Student: The target is a RICIN domain-containing protein from an unclassified Streptomyces, possibly just one domain of it: MNRLIMSLVAIAMSGGGLSVADVAHADSSAAADSVVTISRQNNRNQVLTESSTSRAAVITTNTGDPSQRWTLRQSQYGSVEIMGGATGKCLKLETDRERESRGFPGKVLREKCGDKGESWQRWYLGNNGDGTVTIRSALYITSQQCLDGSGGAAVTKKCDGSRGQKWQVTTNSSQ

The starting design is a 68-residue minibinder: DERKKILREMIETSDSILIILAEMVQFLQYEKSKSGGEDRKTYQAIIDALIKLAKAIEAFVKELRKML

Co-folded model of the target and the binder:
């Protein structure tokens, strides 16, 4: 099977391979998506948050608010959609059509989740081997863009392995 | 006016193609991760060709935008 179930949680929790079997030890329902907190590499108290005043995602102090809980919904080819707990909207990368150029940083917005796993709403979580992950946009292949939180707002930048592009993805419960 | 409309349509079409190429590469990378032997080499060769095509289309779009 496509390892739709829990494959991403396995990456975040095990720090190892992309095996659904590793995640099966979590007794969450097989169809249930993972609910996670997404924090900066060095600070579990700085977390990805739905902005209350704009379509953006920002980095704020962790209070446990629903705007700081994200549902990782399995999508195509081992990617996930990242759905905000307060609004149910999906994290997206602004397309080039929405910008005059393919410049960086790319804006990261929230939008109604699509029906077909649209590439601007899909992300690949890559294990860095040290318990952190890189969150790479599925939108383009030649200008690979990674979620970057170093500036206090979530944007994408060219994937470069910097600390601003490394995240801790923590399951909110050991269910 | 009409010329710029057509140029914008060419750019929009090219952007759609780039998205499709990215999806093809993502599928092939996923299949490659599950494969071994000669199949891996074949997947990689196709991936490399699609990336080269995507880079050419990006360059094409860059030149088109100069005319707007």
């Amino acid at each position: 099977m496509n390892r739709l179930i829990m494959s991403l949680v396995a990456i975040a929790m095990s720090g190892g391979g992309l095996s659904v079997a590793d995640v099966a030890h979590a007794d969450s329902s097989a169809a249930a998506d993972s609910v996670v907190t997404i924090s900066r590499q060095n600070n579990r108290n700085q977390v990805l948050t739905e902005s209350s005043t704009s379509r953006a995602a920002v980095i704020t102090t962790n209070t446990g608010d629903p705007s700081q809980r994200w549902t990782l919904r399995q999508s195509q080819y081992g990617s996930v959609e990242i759905m905000g707990g307060a609004t149910g909207k999906c994290l997206k990368l602004e397309t080039d059509r929405e910008r005059e150029s393919r410049g960086f940083p790319g804006k990261v917005l929230r939008e109604k989740c699509g029906d077909k796993g649209e590439s601007w709403q899909r992300w690949y979580l890559g294990n860095n081997g040290d318990g952190t992950v890189t969150i790479r946009s599925a939108l383009y292949i030649t200008s690979q863009q990674c979620l970057d939180g170093s500036g206090g707002a979530a944007v994408t930048k060219k994937c470069d392995g910097s600390r601003g592009q490394k995240w801790q993805v923590t399951t909110n419960s050991s269910q | 006016d009409e010329r710029k409309k057509i140029l914008r349509e060419m750019i929009e079409t090219s952007d759609s193609i780039l998205i499709i190429l990215a999806e093809m590469v993502q599928f092939l990378q996923y299949e490659k991760s599950k494969s071994g032997g000669e199949d891996r080499k074949t997947y990689q060769a196709i991936i490399d060709a699609l990336i080269k095509l995507a880079k050419a289309i990006e360059a094409f779009v860059k030149e088109l935008r100069k005319m707007l």

How does it sit?

Tutor: Every structure and effect on binding here is predicted, not measured. On the binder's first helix, D15 lies near target D96 and R102, I19 rests on target W120, and V25 on target I141. Binder Q26 hydrogen-bonds to the target, while F27 and Y30 lean on target Y77. On the second helix, A54 meets target I141, and K55 and E58 meet target T142.

Student: The first step is A22L, in the first helix, where alanine grazes target A138, L139 and I141. What happens?

Tutor: It ranks worse, and no reliable pose emerges. Leucine may be too bulky this close to the target's loop.

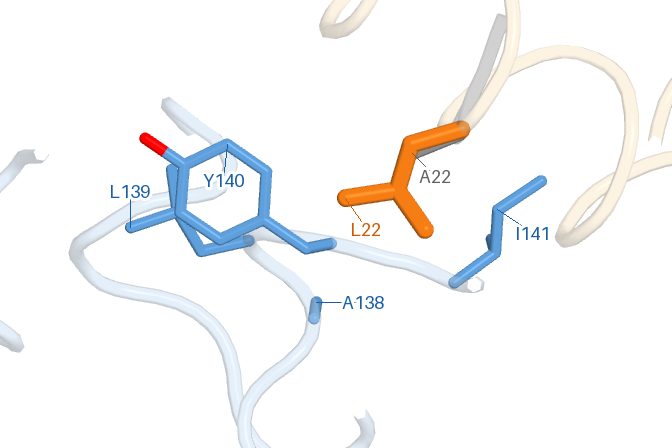
A22L overlaid on the earlier pose near target A138, L139, Y140 and I141, with the old side chain gray, the new one orange and target residues blue. Here and below, any dashes link polar atoms that lie close in one sampled model; the description keeps to bonds found in a majority of the models.

Student: What about A54I, where alanine lies against target I141?

Tutor: Predicted affinity rises, making this the working design. The binder shifts, and I54 only brushes target T142. Binder S16 gains a hydrogen bond to target R97 and Q26 reaches target I141, so the benefit may come from repositioning.

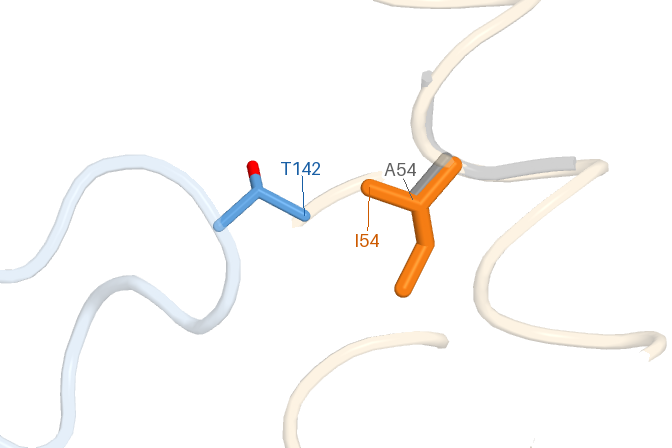
A54I near target T142, with the old binder overlaid on the new pose.

Student: And A22L on this background, with alanine just skimming target L139 and I141?

Tutor: Predicted binding is far weaker, again without a dependable pose. Crowding remains a plausible cause.

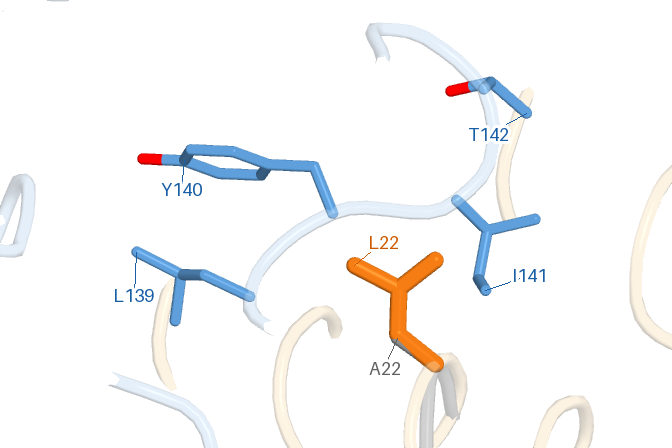
A22L overlaid on the earlier pose, beside target L139, Y140, I141 and T142.

Student: Next is Q26N. Glutamine contacts target Y77, Y124, A138 and I141, hydrogen-bonding to R122, Y124 and the A138 backbone.

Tutor: This is superior by the score and joins A54I in the working design. Asparagine keeps just the Y124 packing and the A138 backbone bond. The shorter amide perhaps lets the helices settle differently, since binder Y30 now reaches target G78 and binder I51 reaches target I141.

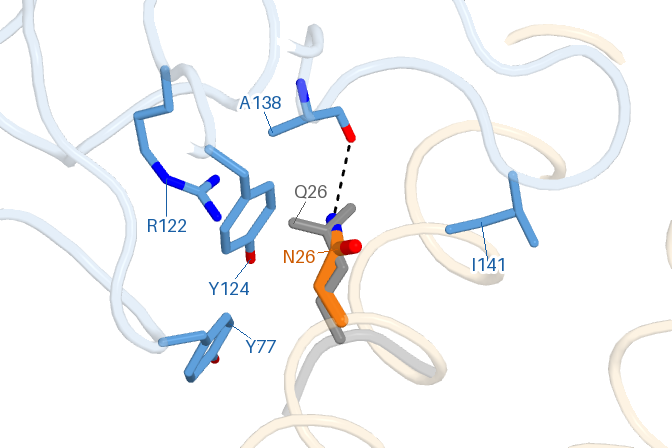
Q26N among target Y77, R122, Y124, A138 and I141.

Student: Binder A22 now packs against target I141. How does A22L fare here?

Tutor: The predicted effect is negative. Leucine meets target Y140 and T142 instead. Some contacts form elsewhere, but binder Y30, I51 and K55 each lose one, suggesting that the added bulk disturbs the surrounding fit.

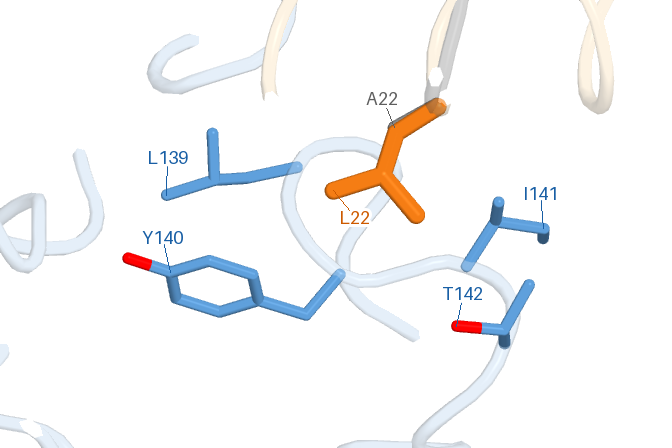
A22L near target L139, Y140, I141 and T142, with the old binder overlaid on the new pose.

Student: Then N26L, replacing the asparagine that touches target Y124 and bonds to the A138 backbone?

Tutor: It ranks far worse. Leucine contacts target Y77, Y124, A138 and I141, but its side chain cannot hydrogen-bond. Extra nonpolar contact apparently cannot replace the amide.

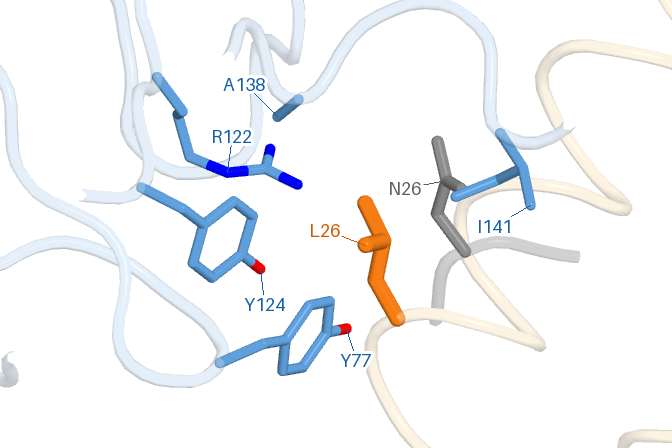
N26L among target Y77, R122, Y124, A138 and I141.

Student: What does I51S do? That second-helix isoleucine rests on target I141.

Tutor: Predicted affinity falls sharply. Serine hardly reaches target T142, and the I141 contact disappears. A small polar group is probably poor cover for that hydrophobic side chain.

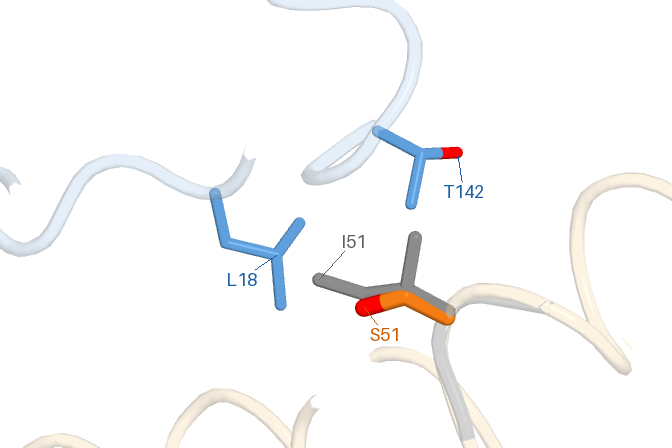
I51S with target L18 and T142, the old binder overlaid on the new pose.

Student: Now D15Y, where aspartate sits near the similarly charged target D96.

Tutor: Predicted binding is stronger, so Y15 enters the working design. The pose adjusts, and the ring lies against D96 and R97 on a target helix. Removing repulsion and adding packing may both help.

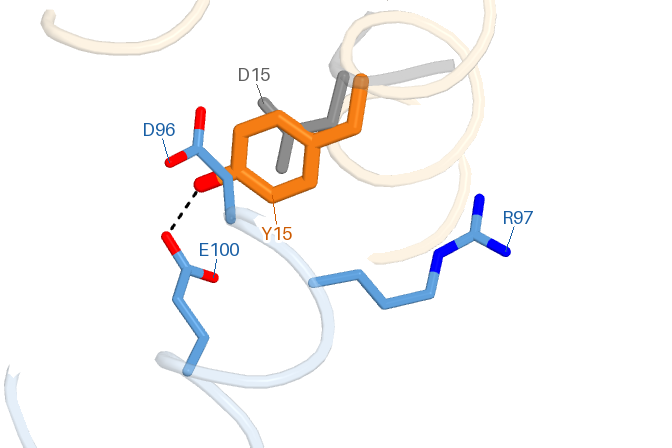
D15Y beside target D96, R97 and E100.

Student: Suppose Y15R replaces that ring on target D96 and R97?

Tutor: The result is inferior by the score, although arginine forms salt bridges with target D96 and E100. Binder residues 15, E12 and S16 all lose their links to target R97, and I51 leaves target I141. Those losses seem to outweigh the charge pairing.

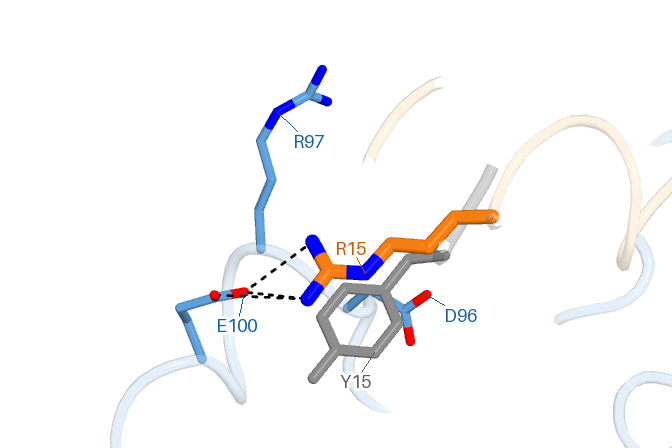
Y15R beside target D96, R97 and E100.

Student: How about I54A, with isoleucine currently against target I141?

Tutor: The ranking is about the same, and I54 stays. Alanine also touches I141, while the shifted binder gains one contact and loses others. Isoleucine's earlier advantage seems to depend on the surrounding sequence.

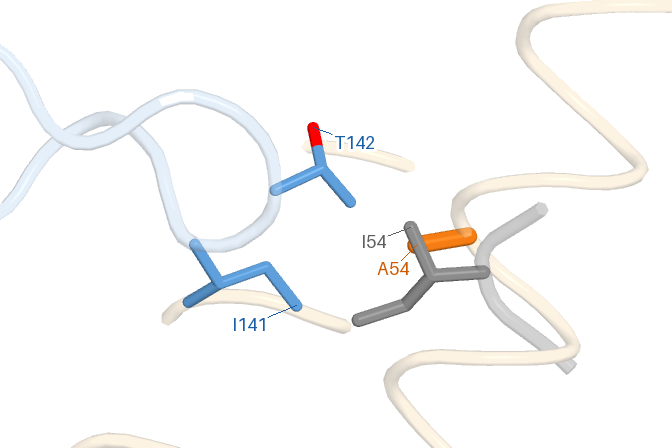
I54A next to target I141 and T142.

Student: And I54F, at that same contact with target I141?

Tutor: The predicted effect is strongly negative. Phenylalanine touches both target I141 and T142, and the binder moves. The contacts don't explain the drop, though the ring may be too large to fit comfortably.

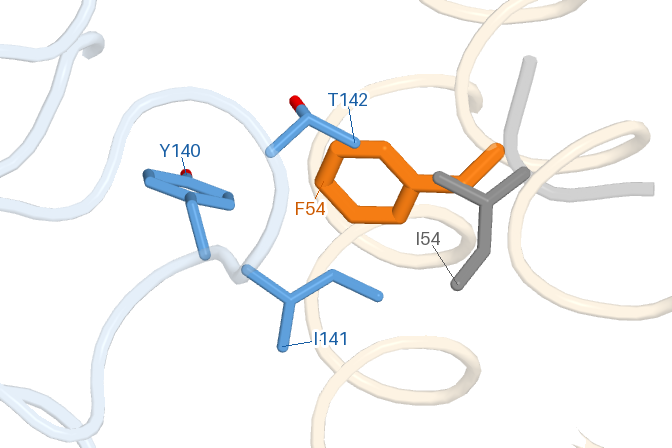
I54F next to target Y140, I141 and T142.

Student: Y15F removes the hydroxyl from the ring lying on target D96 and R97. What follows?

Tutor: Predicted affinity falls. Phenylalanine keeps only R97, and binder I54 slips off target I141. The polar tip may suit this charged patch, though no specific hydrogen bond accounts for it.

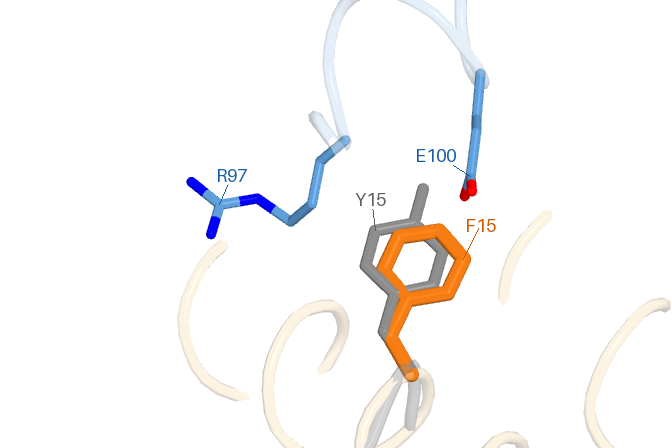
Y15F near target R97 and E100, with the old binder overlaid on the new pose.

Student: What of Y30V? This first-helix tyrosine covers target Y77 and G78.

Tutor: It ranks much worse, and the binder's placement becomes uncertain. Valine is probably too short to cover that loop, and it also favors helices less.

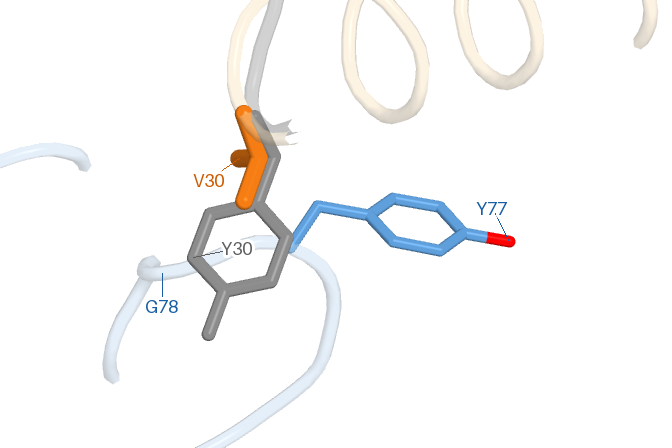
Y30V overlaid on the earlier pose, near target Y77 and G78.

Student: Next comes A22M, at the alanine against target I141.

Tutor: Predicted binding is weaker. Methionine touches target Y140 and I141, but binder I51 and I54 both lose I141. Even a flexible side chain seems to take up too much room here.

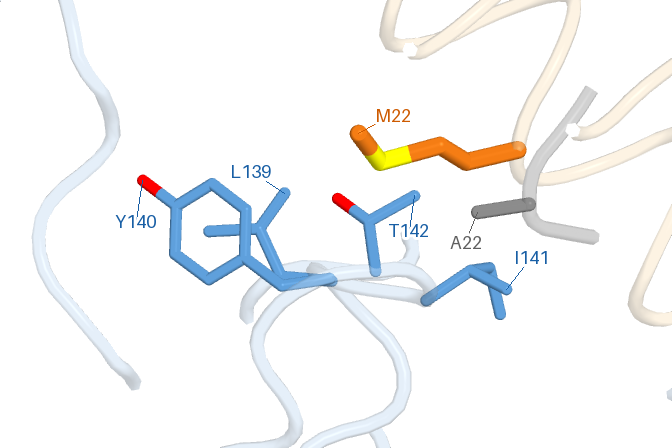
A22M beside target L139, Y140, I141 and T142.

Student: And N26A, at the residue contacting target Y124 and the A138 backbone?

Tutor: That is far inferior by the score. Alanine touches only target Y77 in a shifted pose. As with leucine, losing the amide and its backbone hydrogen bond is the likely cost.

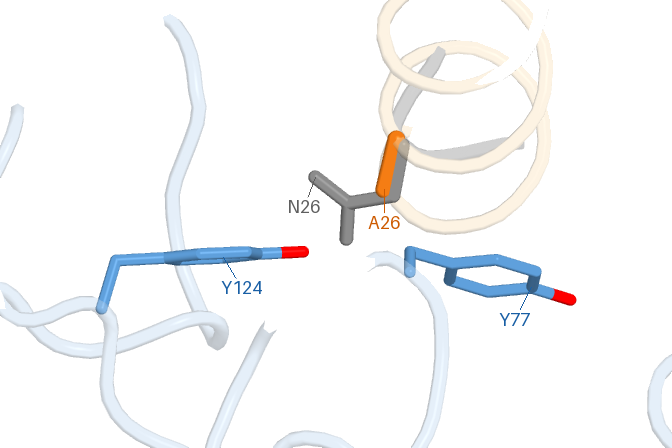
N26A near target Y77 and Y124, with the old binder overlaid on the new pose.

Student: What about F27Y, where phenylalanine leans on target Y77?

Tutor: Predicted affinity is essentially unchanged, so F27 remains. The pose shifts, but tyrosine makes the same contact, suggesting that the hydroxyl adds little.

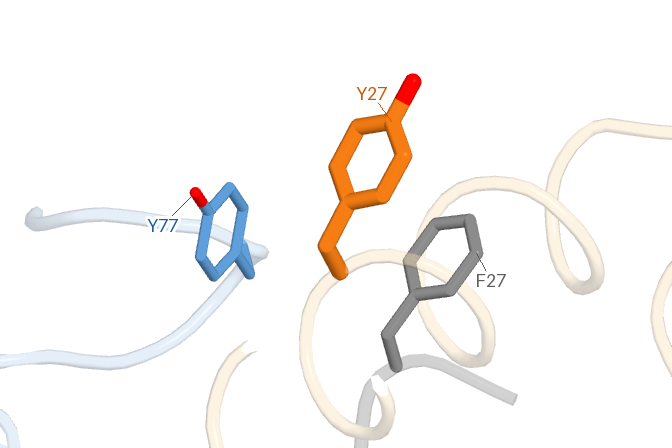
F27Y against target Y77.

Student: Which design comes out best?

Tutor: D15Y/Q26N/A54I ranks far better than the start and has a confidently predicted interface. Its sequence is: DERKKILREMIETSYSILIILAEMVNFLQYEKSKSGGEDRKTYQAIIDALIKLIKAIEAFVKELRKML

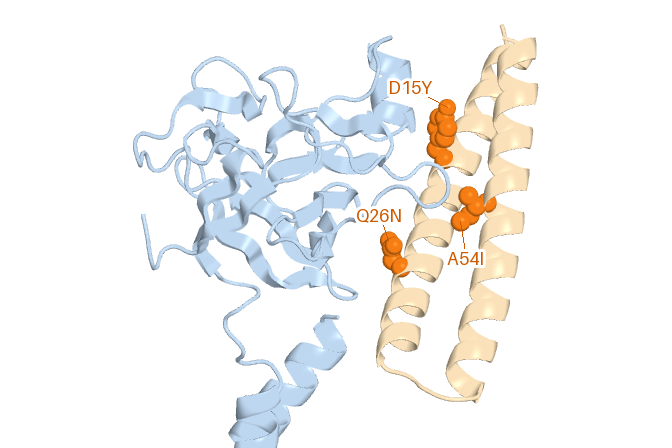
The final complex, with the target pale blue, the binder pale orange and the side chains that differ from the start as orange spheres.

Student: So what does this target want from a binder?

Tutor: The predictions favor hydrophobic cover around target I141, supplied by binder A22, V25, I51 and I54. Position 22 does best kept small and 51 kept as isoleucine, while 54 accepts isoleucine or alanine. Binder position 26 favors a short amide that bonds to the target's A138 backbone. Target Y77 is best met by tyrosine at binder 30 and either phenylalanine or tyrosine at 27, and target D96 and R97 by tyrosine at binder 15.

Binder I19 on target W120, and salt bridges from binder E23 and R65 to target R122 and E100, also contribute contacts, though no substitution tests them. The predictions argue against bulk at binder 22, phenylalanine at 54, serine at 51, valine at 30, losing the amide at 26, and either charge at 15. Added contacts, even salt bridges, can accompany weaker predicted binding, so each substitution needs judging across the whole interface.